# A minibinder against a bacterial phosphate ABC transporter substrate-binding protein

The surface covered by the binder is built around a target helix with exposed leucine, valine and aromatic side chains. A proline-rich loop and a short strand run beside it, and arginines stand at the edges. The target is a bacterial phosphate ABC transporter substrate-binding protein, and the binder has 87 residues. All structures are computed, and every verdict on binding is a prediction from the modelled interface, not a measurement.

Target sequence: MLKYSIWLIVLLSGTAWAEKLTSTEPANLILVANINDTIAPDELDVQAIIRGDQGNWSNGDPILLVLPGREAEIYEQVSRGAFGESGMMMQKRWLKLVFSGRGNPPRYADSEKEMIDFVLNTPGSAAVIRAQHHQDLTQLLVKAI

Starting binder: SSYYRSMFELIMAFLREVAQDKKLKGNKKKKKKLSEEAEEELEESFERYIRRYPDRPYPNPPPPDMAEFPREVARILRRFLEALASQ

The predicted pose of the binder on its target:
């Protein structure tokens, strides 16, 4: 009696939980940018930046976007949660933009730490990261996604 | 930051996505080998052109003699995609 009752609870919890957690629940994401205080956060169009529809800041300086590489833990959260499509579609769009002369090539990082370090040290850069880092990044412009 | 280094990284990210695409059924070893061959050829092309212009700022129009680099990249990618399709 108790043996298969426990098995049933684990099976139900495991199957429903695993499918939902792997497919639909992205981390809360933010855009962080190393730009001058002359740009207000509400002027940031995160979708346009991450999709490459906006190549320059409002002051004319180029946007130096950092994307996660396939090895980065945050890769699927950024592609699905911020870009809005699969990692394949994200890479195809950026390749098309750059080779048609319509976008600046992004940089790639293999970890969220590398993305944060790049943005902190590179004026004009931006990245999408998890919101849990917000408190440690007070010198950067931040906008929720 | 170098414009051509960022282009190289973008192309490598795309090759890695194609090599691991589940819709492209086939021998995993052969797909990986083809991707590694394309990556090596691309790296050789990158080294040939980038040594002349190591510190090119963003955004910057390419020098006239660098116009061939995107075409060479396109040829490498085409060969890779054609080899994948012939599996």
């Amino acid at each position: 009696m108790l043996k298969y009752s426990i098995w049933l609870i684990v099976l139900l919890s495991g199957t429903a939980w695993a499918e939902k957690l792997t497919s639909t629940e992205p981390a809360n994401l933010i855009l962080v940018a190393n730009i001058n205080d002359t740009i207000a956060p509400d002027e940031l169009d995160v979708q346009a930046i991450i999709r490459g529809d906006q190549g320059n800041w409002s002051n004319g300086d180029p946007i130096l976007l950092v994307l996660p590489g396939r090895e980065a833990e945050i890769y699927e959260q950024v592609s699905r949660g911020a870009f809005g499509e699969s990692g394949m579609m994200m890479q195809k769009r950026w390749l098309k933009l750059v080779f048609s002369g319509r976008g600046n090539p992004p940089r790639y990082a293999d970890s969220e730490k590398e993305m944060i370090d790049f943005v902190l040290n590179t004026p004009g850069s931006a990245a999408v990261i998890r919101a849990q880092h917000h408190q440690d990044l007070t010198q950067l412009l931040v906008k929720a996604i | 930051s170098s414009y051509y280094r960022s282009m190289f990284e973008l192309i490598m990210a795309f090759l890695r996505e194609v090599a691991q695409d589940k819709k492209l059924k086939g021998n995993k070893k052969k797909k990986k080998k083809l991707s590694e061959e394309a990556e090596e050829e691309l790296e050789e092309s990158f080294e040939r052109y980038i040594r002349r212009y190591p510190d090119r700022p963003y955004p910057n129009p390419p020098p006239p003699d660098m116009a061939e680099f995107p075409r060479e990249v396109a040829r490498i990618l085409r060969r890779f995609l054609e080899a994948l399709a012939s599996q």

At the start, the binder's first helix makes most of the contacts, with additions from a loop and the third helix. Every replacement below is in the binder. Each variant is made from, and compared with, the parent sequence, meaning the best design up to that point.

## 1. Glu9Asn

Glu9Asn ranks worse than the parent sequence. Glu9, in the first helix, forms a salt bridge with target Arg107 and a hydrogen bond to the backbone of target Tyr108. Asparagine is shorter and neutral, so it probably cannot keep both links. The model finds no reliable placement for this variant, and Glu9 stays.

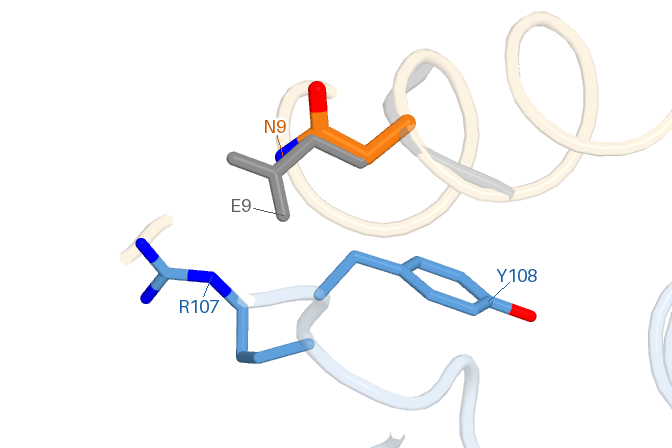
Glu9Asn overlaid on the parent's pose near target Arg107 and Tyr108, with the old side chain in gray, the new one in orange and target residues in blue. These views use one predicted model apiece and draw its polar contacts as dashes; only those that persist from model to model count as bonds in the text.

## 2. Val73Met

With Val73Met, the binder is a much poorer predicted binder. Val73, in the third helix, rests against target Phe99. A long, flexible methionine may fit less well against that ring than compact valine does, though the docking is too uncertain to show this. Valine is kept.

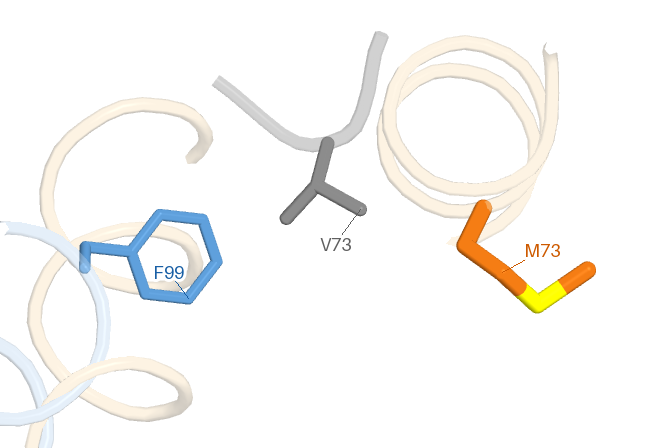
Val73Met overlaid on the parent's pose beside target Phe99.

## 3. Leu10Val

Leu10Val ranks far worse. From the first helix, Leu10 reaches into a hydrophobic patch formed by target Trp94, Leu95, Val98 and Tyr108. Valine is shorter and branches next to the backbone, so it likely leaves part of that space empty. No dependable pose emerges, and the replacement is dropped.

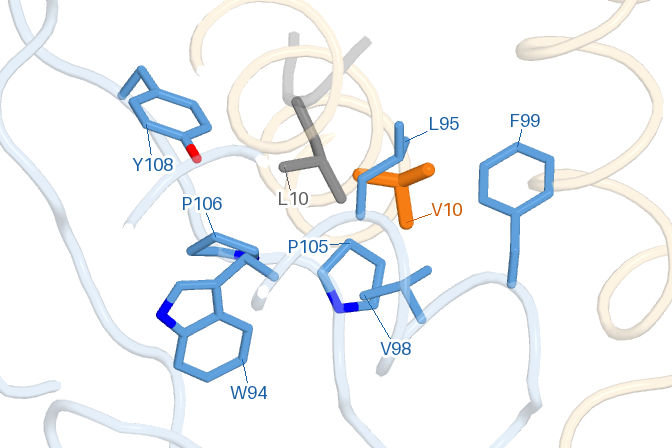
Leu10Val overlaid on the parent's pose among target Trp94, Leu95, Val98 and Tyr108.

## 4. Glu40Arg

Glu40Arg makes the design far less likely to bind, by the model. Glu40 lies in the second helix and has no lasting contact with the target, yet after this charge reversal the binder cannot be placed with confidence. The contacts do not explain the result. Glu40 remains.

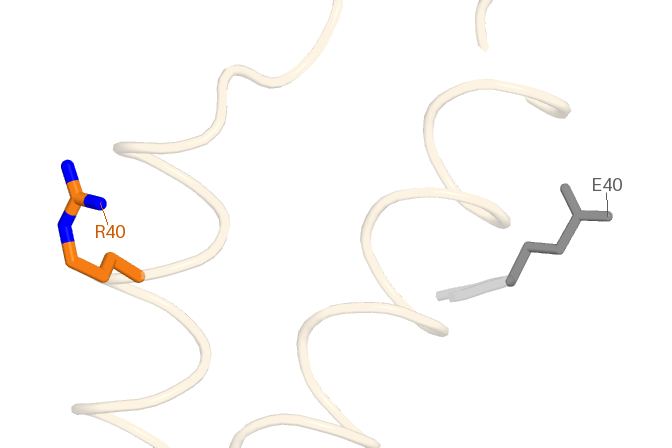
Glu40Arg overlaid on the parent's pose, with no target residue near enough to be drawn.

## 5. Glu9Met

The modelled interface deteriorates sharply with Glu9Met. Methionine has the reach of glutamate but no carboxylate to pair with target Arg107 or accept a strong hydrogen bond from the Tyr108 backbone, and the pose becomes uncertain. Together with the asparagine variant, this suggests that the acid helps locate this parent on the target strand. The parent is unchanged.

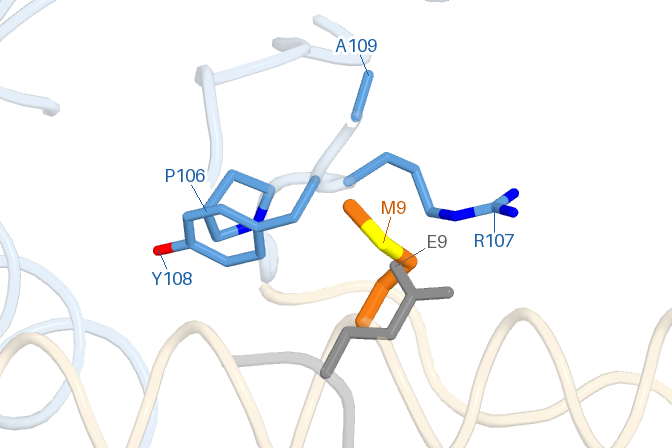
Glu9Met overlaid on the parent's pose near target Pro106, Arg107, Tyr108 and Ala109.

## 6. Glu17Asp

Glu17Asp is predicted to bind far more weakly. Glu17, in the first helix, forms a salt bridge with target Arg70 and a hydrogen bond with Tyr75, while lying against target Gly87, Met88 and Gln91. Aspartate keeps the charge but is one carbon shorter, and the model no longer settles on a pose. Reach appears to matter here, so glutamate stays.

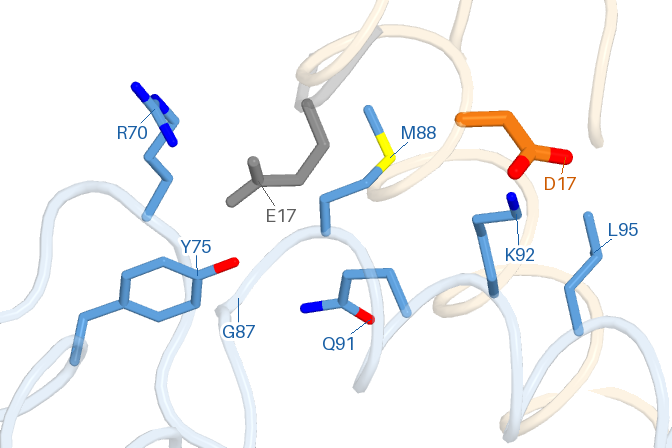
Glu17Asp overlaid on the parent's pose among target Arg70, Tyr75, Met88 and Gln91.

## 7. Glu9Arg, Ala13His and Pro59Tyr

The combination of Glu9Arg, Ala13His and Pro59Tyr ranks worse. Arg9 puts a positive charge where glutamate pairs with target Arg107. His13 adds a polar ring where alanine, in the first helix, touches target Tyr108. Tyr59 replaces a rigid loop proline that contacts target Pro62 and Asn104. Charge repulsion is a plausible cause, but the pose is unreliable and the effects cannot be separated. None is kept.

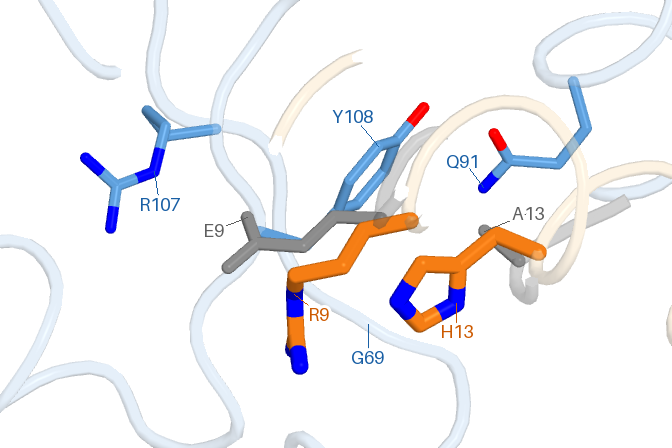
Ala13His and Glu9Arg overlaid on the parent's pose near target Gln91, Arg107 and Tyr108.

## 8. Leu10Tyr

Leu10Tyr gives a far poorer predicted binder, with no trustworthy placement on the target. Tyrosine brings a broad ring and a hydroxyl to the space that leucine occupies between target Trp94, Leu95, Val98 and Tyr108. Since smaller valine also fares badly, the site seems to need a particular shape. Leu10 is retained.

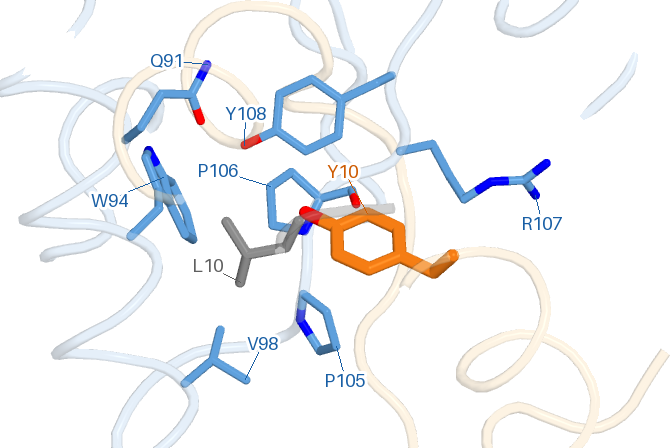
Leu10Tyr overlaid on the parent's pose among target Gln91, Trp94, Val98 and Tyr108.

## 9. Ser2Met

Ser2Met ranks better. Ser2, in the loop at the binder's N-terminus, has no consistent target contact, whereas methionine just grazes target Leu64. Elsewhere, binder Glu9 gains contact with target Tyr108, and binder Tyr58 with target Pro62 and Asn104. Binder Val18 loses target Met88, and binder Pro59 loses target Pro62. The methionine's own contact is so light that the gain may come from this reseating. The variant becomes the parent sequence.

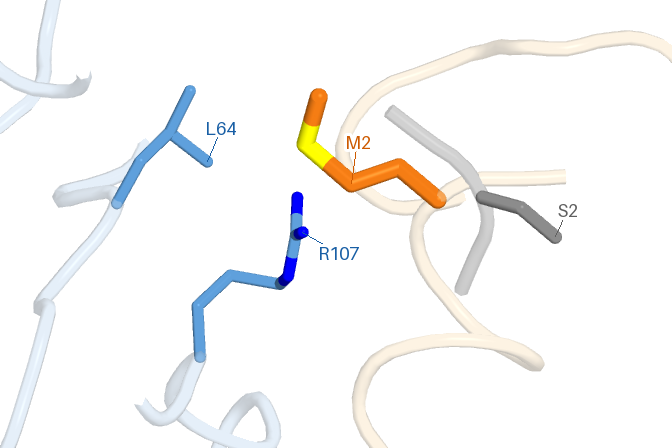
Ser2Met with target Leu64 and Arg107.

## 10. Ala13Ile

On the new parent, Ala13Ile is far less likely to bind, by the model. Ala13 sits against target Gln91 and Tyr108. Isoleucine adds branched hydrophobic bulk there, and the binder's position becomes uncertain. The old contacts alone do not say why, and this variant is set aside.

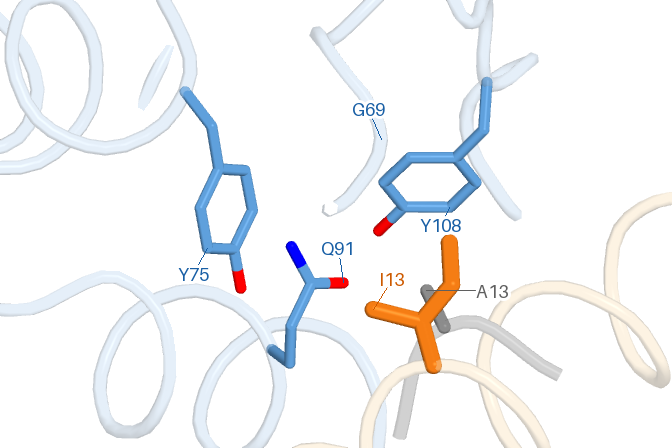
Ala13Ile with target Gly69, Tyr75, Gln91 and Tyr108.

## 11. Met7Leu, Ala13Ile and Ala74Glu

With Met7Leu, Ala13Ile and Ala74Glu together, the modelled interface improves greatly. In the first helix, Leu7 keeps methionine's contacts with target Val98 and Pro105 but not Phe99. Ile13 retains target Gln91 and Tyr108 and extends to Arg70 and Tyr75. Position 74, in the third helix, has no stable target contact as either alanine or glutamate.

Binder Leu10 trades target Val98 for Gln91, and binder Phe14 gains target Met88 and Gln91. Binder Glu9 loses both its salt bridge and its backbone hydrogen bond, so those links are dispensable in this arrangement. Because Ala13Ile alone ranks far worse, its effect evidently depends on one or both companions, and no single replacement can take the credit. All three are carried forward.

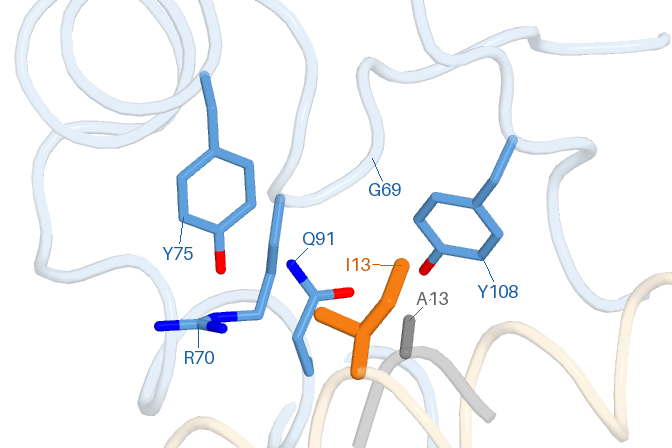
Ala13Ile with target Gly69, Arg70, Tyr75, Gln91 and Tyr108.

## 12. Gln20Asp

Gln20Asp ranks about level with the parent. Gln20, in the first helix, makes a hydrogen bond to target Arg70, and aspartate turns this into a salt bridge. The added charge may bring little because it competes with water, or because binder Glu17 already pairs with that arginine. Gln20 stays.

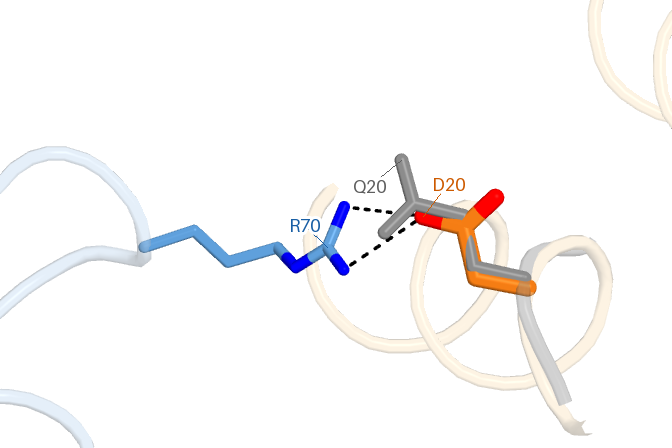
Gln20Asp beside target Arg70.

## 13. Leu10Ile

Leu10Ile is predicted to bind much more weakly. Leu10 now lies against target Gln91, Trp94, Leu95 and Tyr108, and with isoleucine the model cannot dock the binder convincingly. The two side chains match in size and are both hydrophobic, so the position of the branch is the likely difference. Leucine is kept.

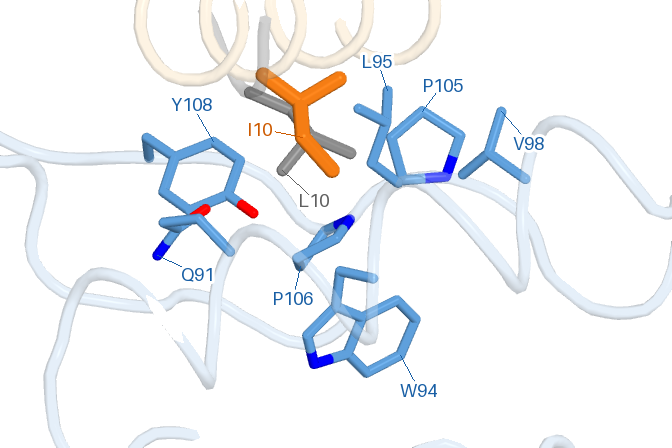
Leu10Ile among target Gln91, Trp94, Leu95 and Tyr108.

## 14. Phe14Pro

Phe14Pro ranks far worse. The Phe14 ring covers target Met88, Gln91, Lys92 and Leu95. Proline removes that broad surface and, lacking a backbone NH, tends to disrupt a helix. Either effect could explain why no clear pose is found, and the replacement is discarded.

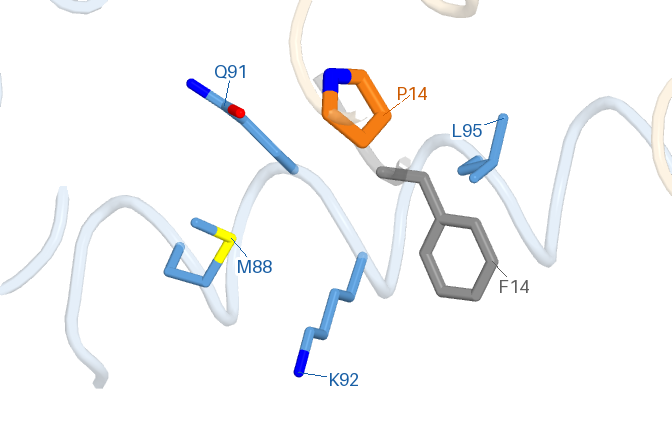
Phe14Pro with target Met88, Gln91, Lys92 and Leu95.

## 15. Ile13Thr

The modelled interface deteriorates with Ile13Thr. Threonine still touches target Arg70 and Gln91 but loses isoleucine's contacts with Tyr75 and Tyr108. Binder Phe14 also loses target Met88, while binder Tyr58 and Pro70 pick up target Pro62 and Leu2, respectively. In this parent, the larger nonpolar side chain seems better suited to spanning the tyrosines, so Ile13 remains.

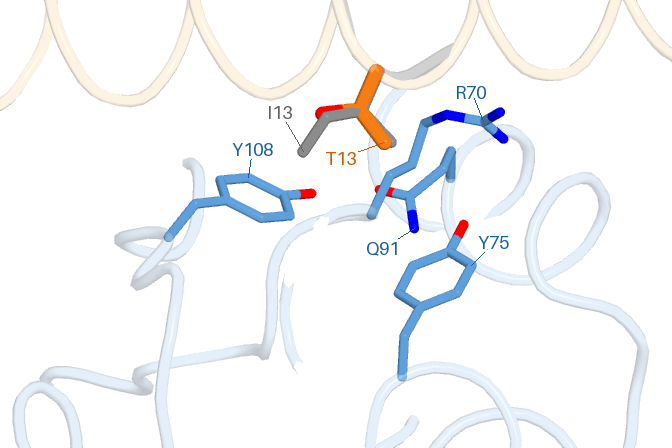
Ile13Thr with target Arg70, Tyr75, Gln91 and Tyr108, the parent binder overlaid on the variant's pose.

## 16. Leu7His, Leu10Phe and Asn60Ser

Together, Leu7His, Leu10Phe and Asn60Ser make a much poorer predicted binder. His7 brings a polar ring to the nonpolar target residues Val98 and Pro105, and Phe10 puts a bulky ring in leucine's site by target Trp94 and Tyr108. Asn60, in a loop, has no regular target contact. The pose is unresolved. Earlier results make position 10 a suspect without isolating it, and all three are dropped.

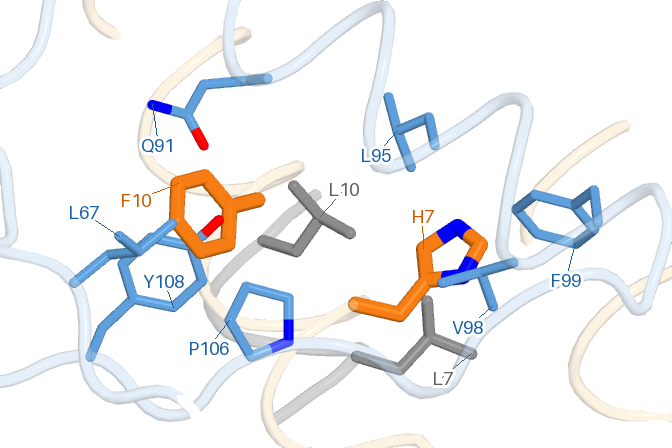
Leu10Phe and Leu7His overlaid on the parent's pose near target Leu95, Val98, Phe99 and Tyr108.

## 17. Ile11Thr

Ile11Thr is predicted to bind far more tightly. At this first-helix position, isoleucine and threonine both only brush target Leu95, so the direct contact does not explain the gain. Elsewhere, binder Ser6 gains a hydrogen bond to the backbone of target Pro106, and binder Leu7 reaches target Phe99. Binder Phe14 exchanges target Met88 for Trp17. The smaller, more polar side chain may allow its neighbours to settle more favorably. This variant becomes the parent sequence.

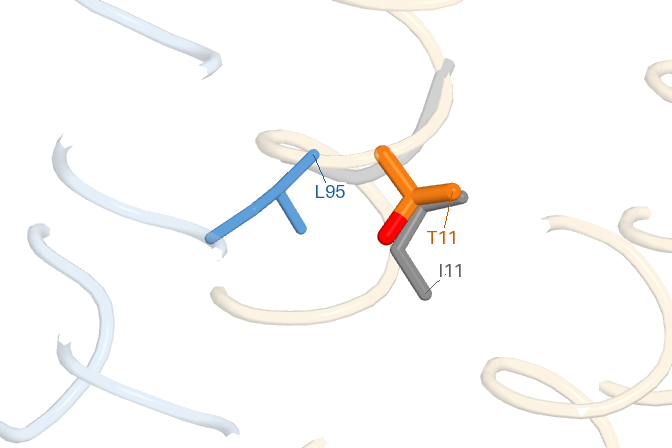
Ile11Thr beside target Leu95, the parent binder overlaid on the variant's pose.

## 18. Thr11Leu

Thr11Leu ranks worse. Leucine makes fuller contact with target Leu95 than threonine does, and binder Leu7 regains target Val98. However, binder Ser6 loses its hydrogen bond to target Pro106, binder Phe14 loses target Trp17, and binder Glu74 loses a hydrogen bond to target Ser5. As with isoleucine, bulk here appears to cost contacts elsewhere. Thr11 is retained.

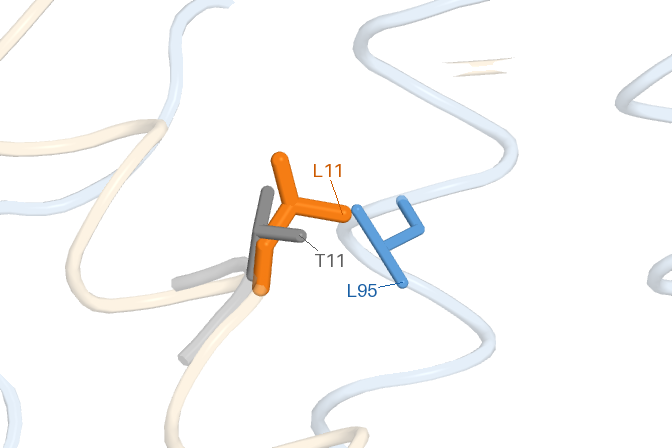
Thr11Leu beside target Leu95.

## 19. Arg71Gln

With Arg71Gln, predicted binding is essentially unchanged. Arg71, in the third helix, has no persistent target contact, and glutamine only skims target Tyr4. The positive charge seems to matter little at this peripheral position. The parent sequence stands.

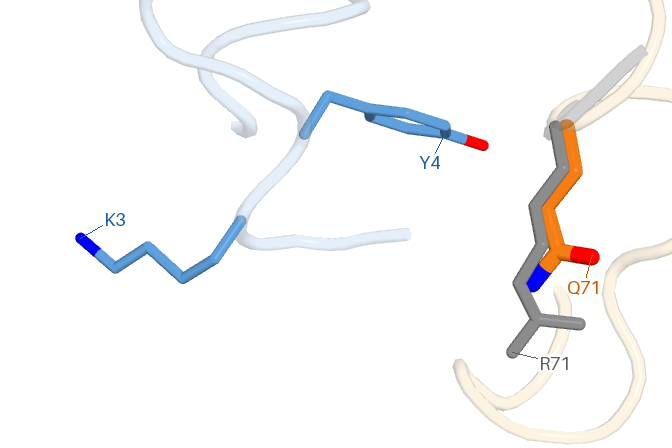
Arg71Gln near target Lys3 and Tyr4.

## The resulting design

The best design is variant 17, which carries Ser2Met, Met7Leu, Ile11Thr, Ala13Ile and Ala74Glu. It ranks far better than the starting binder, and its interface is predicted with confidence.

Final binder: SMYYRSLFELTMIFLREVAQDKKLKGNKKKKKKLSEEAEEELEESFERYIRRYPDRPYPNPPPPDMAEFPREVERILRRFLEALASQ

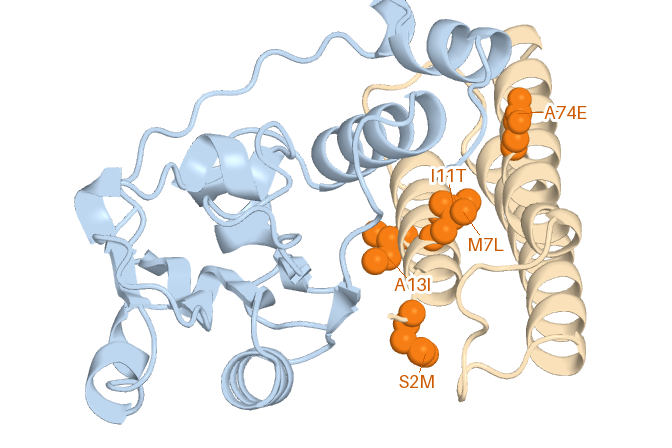
The whole final complex, with the target in pale blue, the binder in pale orange and side chains that differ from the start as orange spheres.

## What the predictions favor on this target

The predictions favor a first helix with a closely fitted hydrophobic face. Binder Leu10 is central, meeting target Gln91, Trp94, Leu95, Pro105 and Tyr108, and every replacement tried there ranks far worse. Binder Phe14 supplies a broad ring against target Leu12, Trp17, Gln91, Lys92 and Leu95. Binder Ile13 spans target Tyr75 and Tyr108, but is favored only in the background that includes Leu7 and Glu74. At binder position 11, small polar threonine outranks isoleucine and leucine.

Among polar contacts, the model favors a full-length glutamate at binder position 17, reaching target Arg70 and Tyr75. Glutamine and aspartate serve about equally at position 20. Glutamate is preferred at position 9 in the starting design, although its salt bridge is absent from the final one.

The binder's third helix provides a further surface. Compact Val73 meets target Phe99, and Glu74 makes a hydrogen bond to target Ser5. Binder Leu77, Arg78, Leu81 and Glu82 cover the target's N-terminal helix around Trp7, Leu8, Leu11 and Leu12, though no variant tests them.

The predictions argue against reshaping Leu10, shortening Glu17, placing proline at 14, or adding bulk at 11 or 73. They also disfavor arginine at 40, even though that position lies away from the target.